# A helical minibinder against a Paenibacillus WXG100 protein

The tryptophan that gives the WXG100 family its name sat in a loop at one end of an otherwise largely helical site. The target was a Paenibacillus member of this family of type VII secretion substrates, and the binder was an 87-residue miniprotein built around two helices. No binding measurements entered this account; every structure and effect was predicted.

Target sequence: MSTIKITPEQLHHVSTQVEQARQQLEQIRGELTRQIMFVRMMWTGATQERFFYEFERSDPILDKALESMVNTSKELKVIATRFEDADAQR

Starting binder: MSSEEGLSERERRLLAEIDEGLGKFFRVYLRRARRVVEGVIDVLEEFKEIAREQARRAGEEPDEEALERVERAARRNREVLERFAAR

Backbone model:
């Protein structure tokens, strides 16, 4: 009994969706970065300190999400390459 | 924070209101990011379902190595999702 293969089209679709997710997360980070710059330039004192306190709690979560997208993309590329290599040998 | 020492009760109430508003502000961005991570998990789970269905319809065994790699990716993303729930 032969093993069914996951097709390149299915892998491409999933890879595209993961890349779109990565871009959406980078957009969210970009929006936060603009707020950080505004706070640095326009606010001082306790309000600025409290903003950065909340930012320090949020930014590491976004970093982990972005790292996970990159790693997911890498896994999908490994899978795609292995199937393309197997197809070429058949 | 030492910057709060010597503050009047009115000033402390104002700072608490600012903290609450900032918390709500950042939660909007975290909720958006959480939804993106949830979507990736859904896509990876859908991929596994499709691969298993194709194998079942063909009367063949699924590609377990590829499915295991996808499952590991999904698990990693679920771990990230848990960090959002801690907020």
């Amino acid at each position: 009994m032969s093993t069914i293969k996951i097709t390149p089209e299915q892998l491409h679709h999933v890879s595209t969706q993961v890349e779109q997710a990565r871009q959406q997360l980078e957009q969210i980070r970009g929006e936060l970065t603009r707020q950080i710059m505004f706070v640095r330039m326009m606010w001082t004192g306790a309000t600025q300190e409290r903003f950065f306190y909340e930012f320090e709690r949020s930014d590491p979560i976004l970093d982990k999400a972005l790292e996970s997208m990159v790693n997911t993309s890498k896994e999908l590329k490994v899978i795609a390459t292995r199937f393309e290599d197997a197809d070429a040998q058949r | 924070m030492s910057s709060e020492e010597g503050l009047s009760e009115r000033e402390r109430r104002l700072l608490a209101e600012i903290d609450e508003g900032l918390g709500k502000f950042f939660r909007v961005y975290l909720r958006r990011a959480r939804r993106v991570v949830e979507g990736v998990i859904d896509v990876l789970e859908e991929f596994k379902e499709i691969a298993r269905e194709q194998a079942r319809r063909a009367g063949e065994e699924p590609d377990e190595e590829a499915l295991e790699r996808v499952e590991r990716a999904a698990r990693r993303n679920r771990e990230v999702l848990e960090r959002f729930a801690a907020r």

The binder's first helix ran along a mostly hydrophobic strip of the target, while its second returned alongside, adding salt bridges and hydrogen bonds. A script chose the substitutions, all in the binder, and each trial was compared with the baseline, the best design up to that point.

## The tryptophan loop and helix 1

Trial 1 was I18F/D19E. Binder I18 only grazed target T47, and D19 formed a salt bridge with target R50. The pair was predicted to make the binder more potent than the starting design. F18 now rested against target W43, while E19 had no persistent partner. The aromatic contact may have outweighed the lost salt bridge, though the two effects could not be separated. Both substitutions entered the baseline.

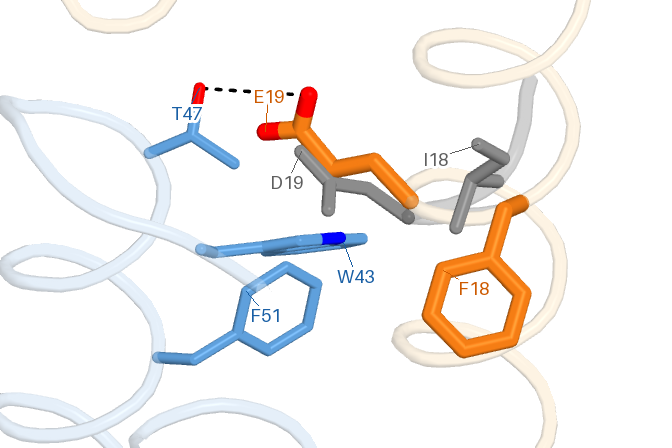
I18F/D19E near target W43, T47 and F51, with the old binder laid onto the new pose, old side chains gray, new ones orange and target residues blue. These views use one predicted model apiece and draw its polar contacts as dashes; the discussion ignores those that don't recur across predictions.

Trial 2, L22R/L44F, replaced leucines that lay against target F51 and T72, respectively. Predicted affinity fell far below the baseline. The variant could not be placed reliably, so no new contacts could be read. Either a charge beside the target's phenylalanine or a bulky ring at position 44 could have been responsible.

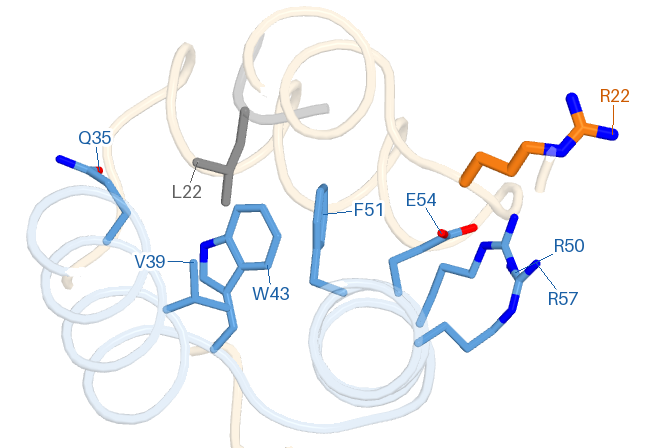
L22R laid onto the earlier pose, near target Q35, V39, W43, R50, F51, E54 and R57.

## The arginines of helix 2 and the middle of helix 1

In trial 3, R69K/R83S/R87M, binder R69 had paired with target E75 and leaned on V78 and I79, and R83 had touched target I61 and K64. R87 had bridged to target E54, hydrogen-bonded to S58 and lain along R57 and I61. Interaction was predicted to be strongly disfavoured. K69 lost its partners and sat near the like charge of target R82; S83 kept I61, and M87 lay against R57, S58 and I61. Lysine perhaps could not reproduce arginine's reach at 69, but no substitution was isolated.

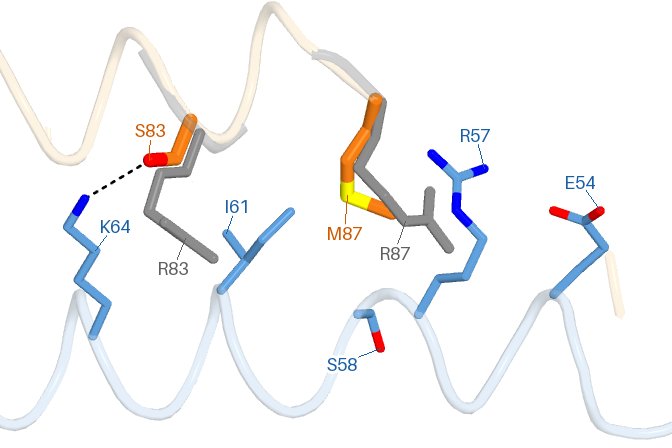
R83S and R87M with target E54, R57, S58, I61 and K64.

Trial 4 was F18M/E19D/A33F. Binder F18 touched target W43, E19 had no regular partner, and A33 just reached target L25, I28 and L62. The model rendered this binder much less potent than the baseline. M18 retained W43, D19 met target T47 and F51, and F33 pressed against L25, I28, L62 and A65. Nearby, binder L30 lost target S58 and V36 lost Q24, so the ring may have wedged the helices apart despite its own added contacts.

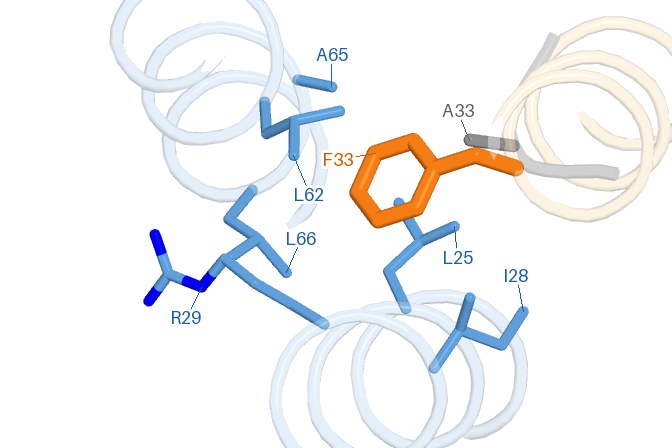
A33F among target L25, I28, R29, L62, A65 and L66.

Trial 5 combined F26L/R72E/A73Q. Binder F26 lay among target L32, E54 and F55, R72 paired with target E75, and A73 touched target T72. Computed affinity decreased sharply. L26 no longer reached F55 and E72 had no lasting partner, although Q73 hydrogen-bonded to T72. Reduced hydrophobic burial and an acid placed near E75 were both plausible costs.

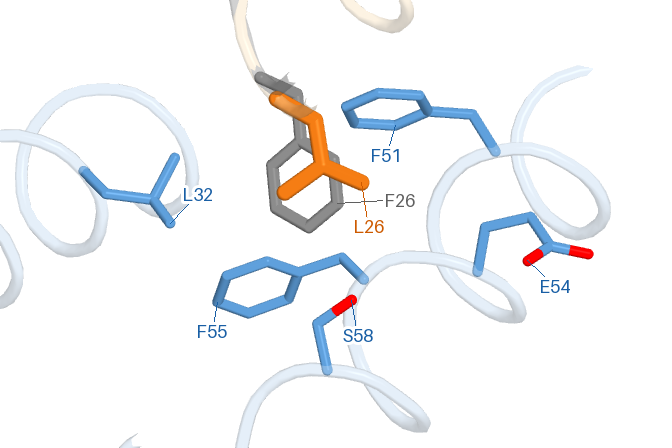
F26L with target L32, F51, E54, F55 and S58.

Trial 6, S3E/F18I/R69E, changed a serine with no fixed partner, the ring on target W43, and the arginine spanning target E75, V78 and I79. Binding was predicted to be disfavoured. E3 remained free and I18 still touched W43. E69 kept I79 and paired with target R82, but binder D63 lost its own bridge to R82. The new ion pair may simply have displaced an existing one while leaving E75 without R69.

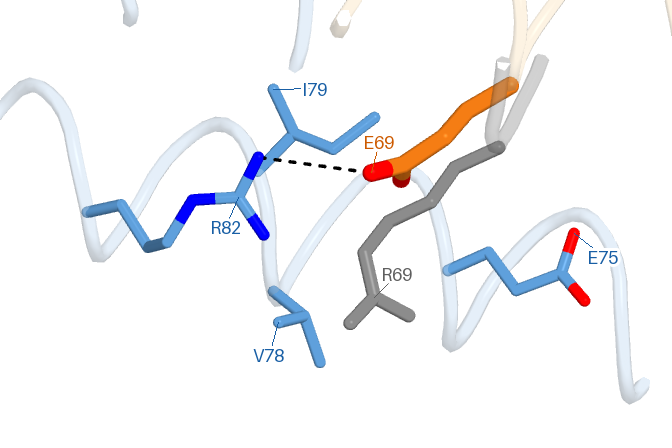
R69E with target E75, V78, I79 and R82.

## Around target M69 and the binder's C-terminus

Trial 7 was E19A/V40I. Binder E19 made no consistent contact, and V40 sat against target M69. The modelled binder was far less potent than the baseline, and no trustworthy pose emerged. Space near M69 may have been too tight for isoleucine, although a cost from removing the glutamate could not be excluded.

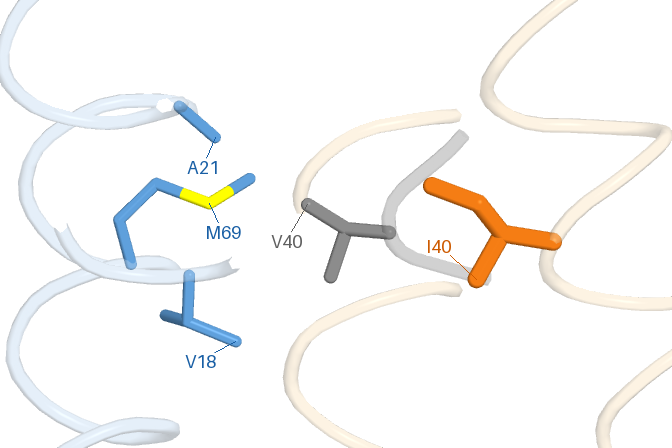
V40I laid onto the earlier pose, near target V18, A21 and M69.

Trial 8 made the single substitution N77H, at an asparagine that hydrogen-bonded to target S68 and T72. Predicted affinity decreased relative to the baseline. H77 kept the bond to S68 and touched target M69, but lost T72, and several helix 1 contacts also slipped. The compact amide apparently suited the two hydroxyls better in this background.

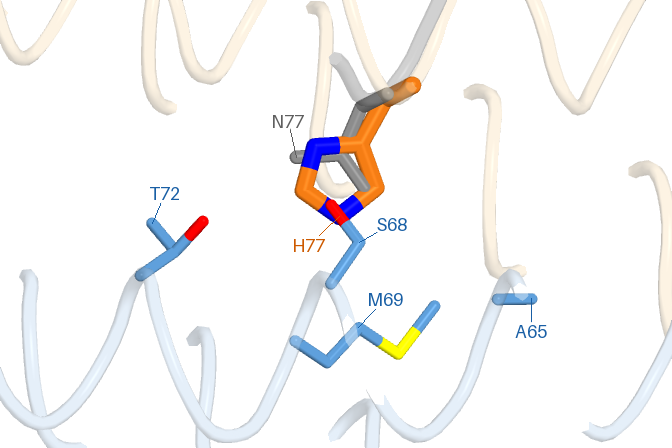
N77H with target A65, S68, M69 and T72.

In trial 9, V37F/R87E, binder V37 had lightly brushed target A65 and M69, and R87 had engaged target E54, R57, S58 and I61. Interaction was computed to be heavily disfavoured, with no dependable pose. The ring may have crowded the space near M69, and the glutamate may have been repelled by E54.

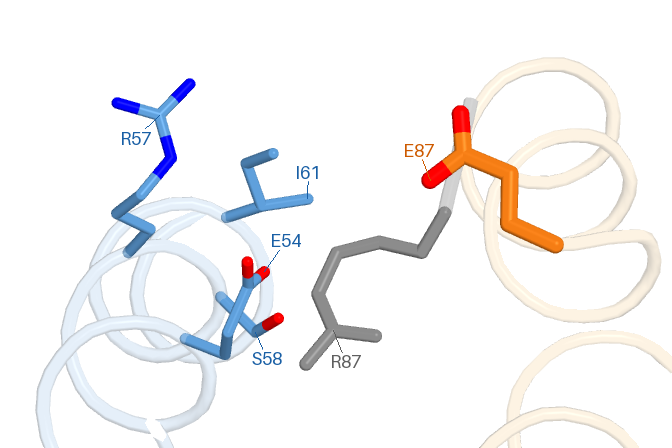
R87E with target E54, R57, S58 and I61.

## The target's N-terminus and hydrophobic strip

Trial 10, A51M, lengthened an alanine that touched target I6. The substitution was predicted to make the binder more potent. M51 made only glancing contact with target F83, so the contacts did not explain the gain. A flexible hydrophobic side chain may have helped fill the space between I6 and F83. A51M joined the baseline.

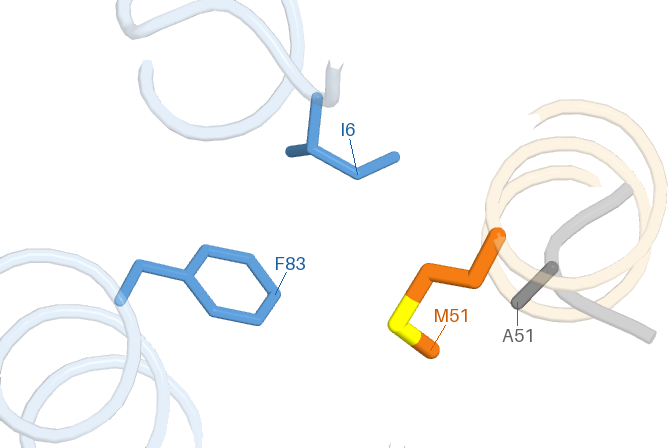
A51M with target I6 and F83.

Trial 11 was Y29F/V70L. Binder Y29 lay across target I28, E31 and L32, and V70 scarcely reached target I79. Predicted affinity roughly matched the baseline. F29 kept the same neighbours and L70 settled against I79, while binder L30 lost target L62. The tyrosine hydroxyl seemed dispensable, and the baseline stayed unchanged.

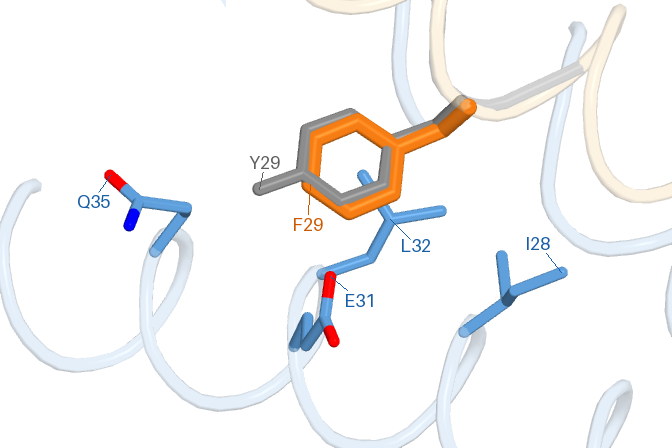
Y29F with target I28, E31, L32 and Q35.

Trial 12, L30I/V80I, altered a leucine touching target L62 and a valine touching target K64 and A65. Binding was predicted to be disfavoured. I30 lost steady contact, I80 retained only A65, and the bridge from binder R72 to target E75 disappeared. Even these conservative changes may have shifted how the helices sat, though neither could be singled out.

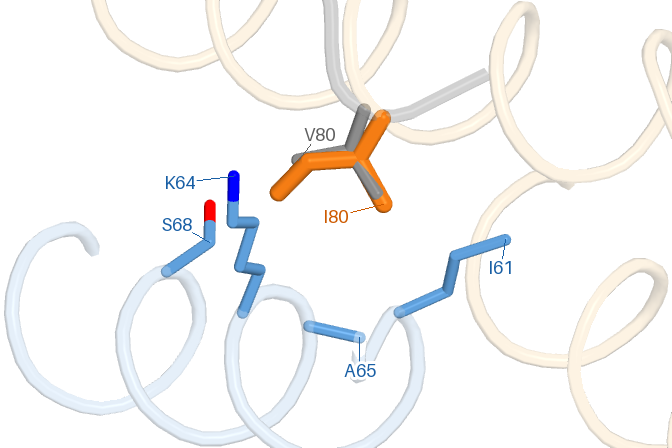
V80I with target I61, K64, A65 and S68.

## The charged margins

Trial 13 was R69Y/V70L/R87E. Binder R69 paired with target E75, V70 skimmed target I79, and R87 bonded to target E54 and S58. The model made this binder far less potent. Y69 still covered E75, V78 and I79 but could not form the salt bridge, L70 touched I79, and E87 retained only a faint contact with target I61. Since V70L had been tolerated alongside Y29F, the two charge changes were the likelier causes.

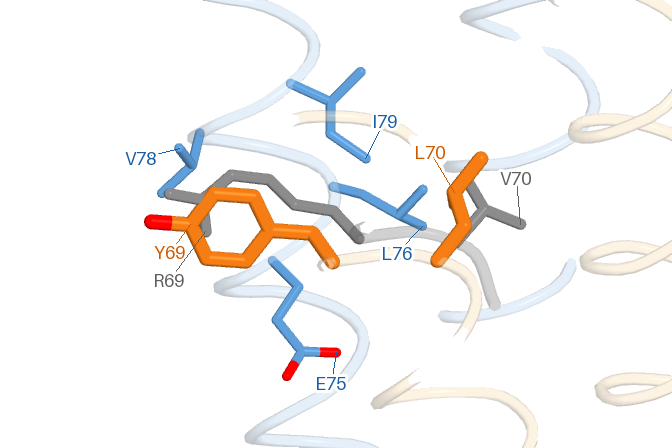
R69Y and V70L with target E75, L76, V78 and I79.

Trial 14 combined Y29R/I50G/R87L. Binder Y29 covered target I28, E31 and L32, I50 grazed target I6 and Q10, and R87 held its polar links to target E54 and S58. Predicted affinity increased. R29 kept I28 and L32 while adding a salt bridge to E31, a natural fit for a long aliphatic stem with a charged tip. L87 lay against target R57, S58 and I61, and G50 still brushed I6. Elsewhere, binder E19 gained a hydrogen bond to target T47. The credit could not be divided, and all three substitutions were carried forward.

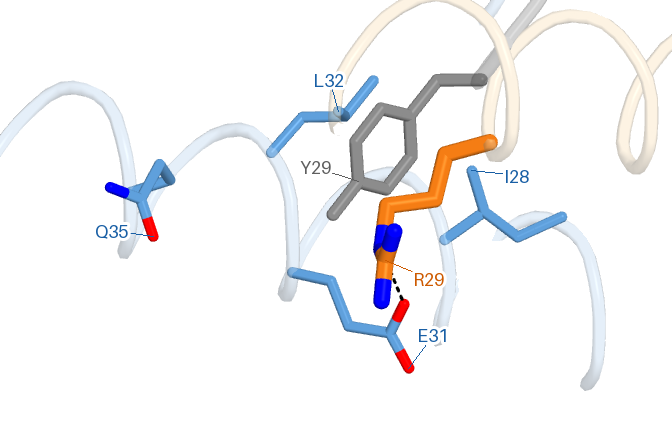
Y29R with target I28, E31, L32 and Q35.

## Along both faces of helix 1

Trial 15, V43L, enlarged a binder valine resting on target Q17. Interaction was predicted to be essentially unaffected. L43 also reached target V14, suggesting room for a larger side chain but little reward for it. The baseline kept valine.

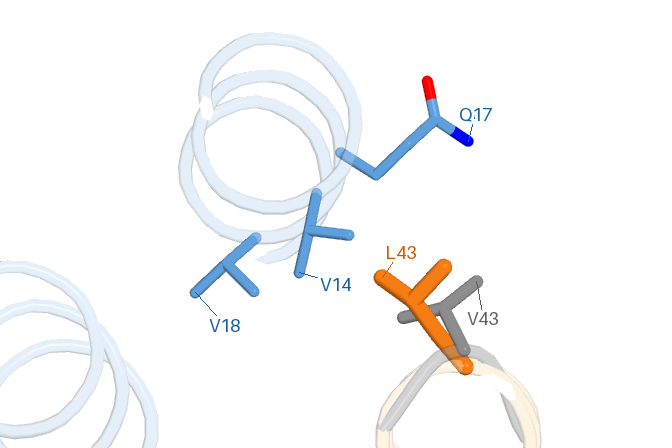
V43L with target V14, Q17 and V18.

Trial 16, E20R, reversed the charge of a binder residue with no stable target contact. The modelled binder was about as potent as the baseline. R20 found no partner either, as expected of a position away from the interface, and was not retained.

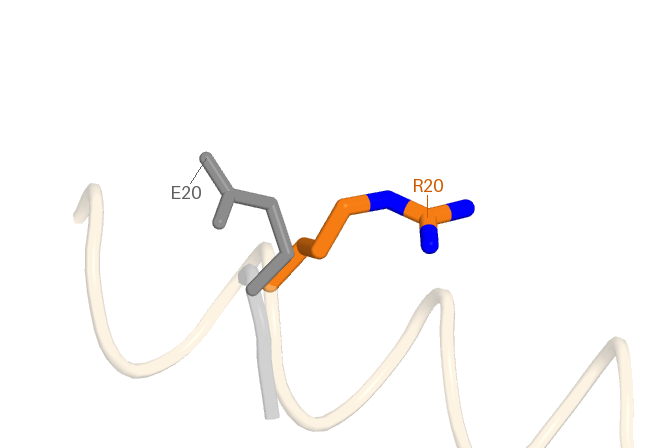
E20R, with no target residue close enough to be drawn.

Trial 17 was F18I/F47D/N77H. Binder F18 touched target W43, F47 nestled among target I6, L11, V14, L76 and I79, and N77 bonded to target S68 and T72. Computed affinity approximately matched the baseline. I18 kept W43, D47 touched only V14, and H77 again lost T72 while meeting M69. The contacts did not explain this tolerance: aspartate is ordinarily a poor occupant of a hydrophobic pocket, and N77H alone had been unfavourable earlier. The variant was not adopted.

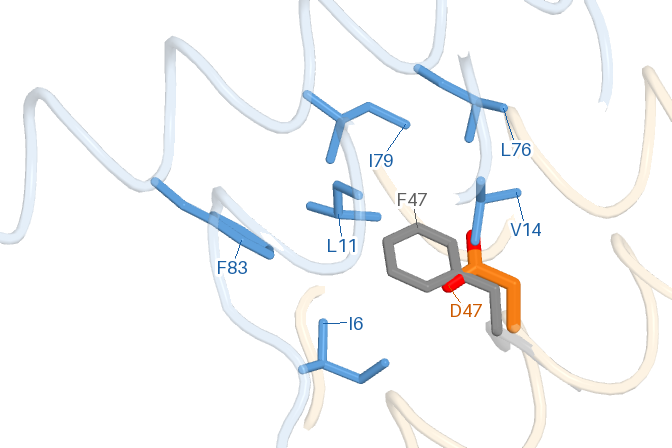
F47D with target I6, L11, V14, L76, I79 and F83.

In trial 18, R29D/V40L/A55K, binder R29 had paired with target E31, V40 had touched target M69, and A55 had just reached target I4. Binding was predicted to be strongly disfavoured. D29 kept I28 and L32 but faced the like charge of E31, and binder F25 lost E31 and L32. L40 added target V18, while K55 had no regular partner. Repulsion was a likely contributor, though this was also another steep loss involving a larger residue at 40.

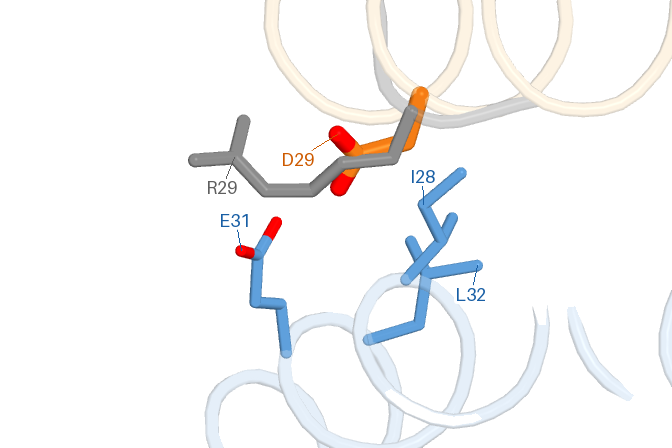
R29D with target I28, E31 and L32.

Trial 19 was M1F/L30P/E61A. Binder M1 grazed target T44, L30 touched target S58, and E61 skimmed target M1 and I4. Predicted potency was about the same as the baseline's. F1 had no lasting contact, P30 kept S58, and A61 still brushed I4. Proline usually strains a helix, so its apparent tolerance deserved caution. None of these was retained.

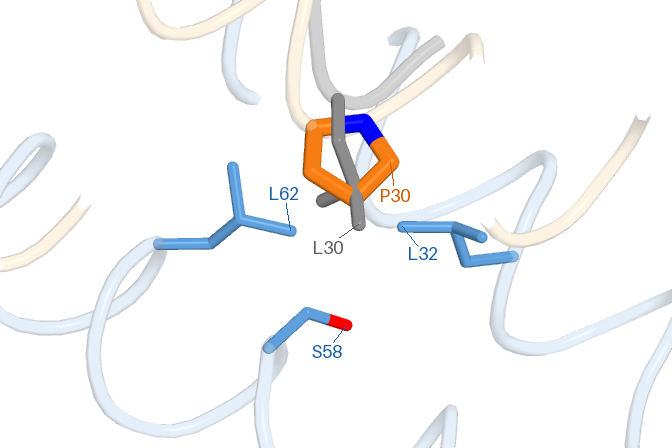
L30P with target L32, S58 and L62.

## What the target wanted

The best design came from trial 14 and carried I18F/D19E/Y29R/I50G/A51M/R87L. It was predicted to bind far better than the starting design, with a confidently modelled interface.

Final binder: MSSEEGLSERERRLLAEFEEGLGKFFRVRLRRARRVVEGVIDVLEEFKEGMREQARRAGEEPDEEALERVERAARRNREVLERFAAL

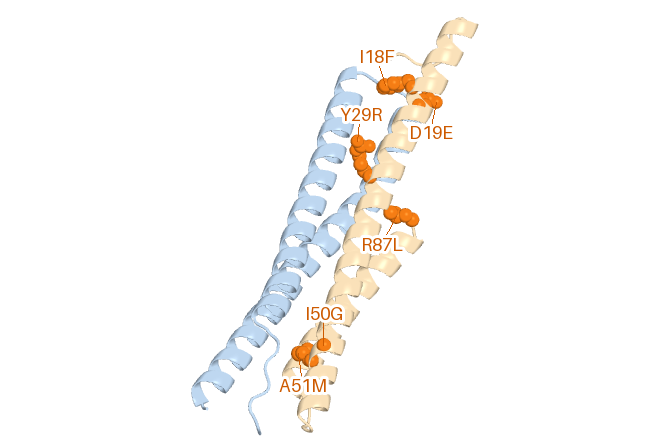
The final complex, with the target pale blue, the binder pale orange and side chains that differ from the start as orange spheres.

The predictions favoured a hydrophobic face on helix 1: binder F18 against target W43, L22 against V39 and F51, F25 and F26 around L32, and M51 near I6. Compact residues appeared preferable at binder 33, 37 and 40, facing target I28, A65 and M69. Binder F47 filled a hydrophobic pocket, although its necessity was not established.

At the margins, the favoured design placed arginine at binder 29 and 32 for target E31, and at 69 and 72 for target E75, with acidic D63 and E65 opposite target R82. Asparagine at binder 77 suited target S68 and T72, while leucine at 87 could lie along target R57 and I61 without a salt bridge.

The predictions argued against acids facing target E31, E54 or E75, replacement of binder R69, a charge at 22, and added bulk at 33, 37, 40 or 44. Most of these warnings came from combined substitutions, so they marked likely risks rather than isolated effects. Additional contacts alone did not reliably improve predicted binding.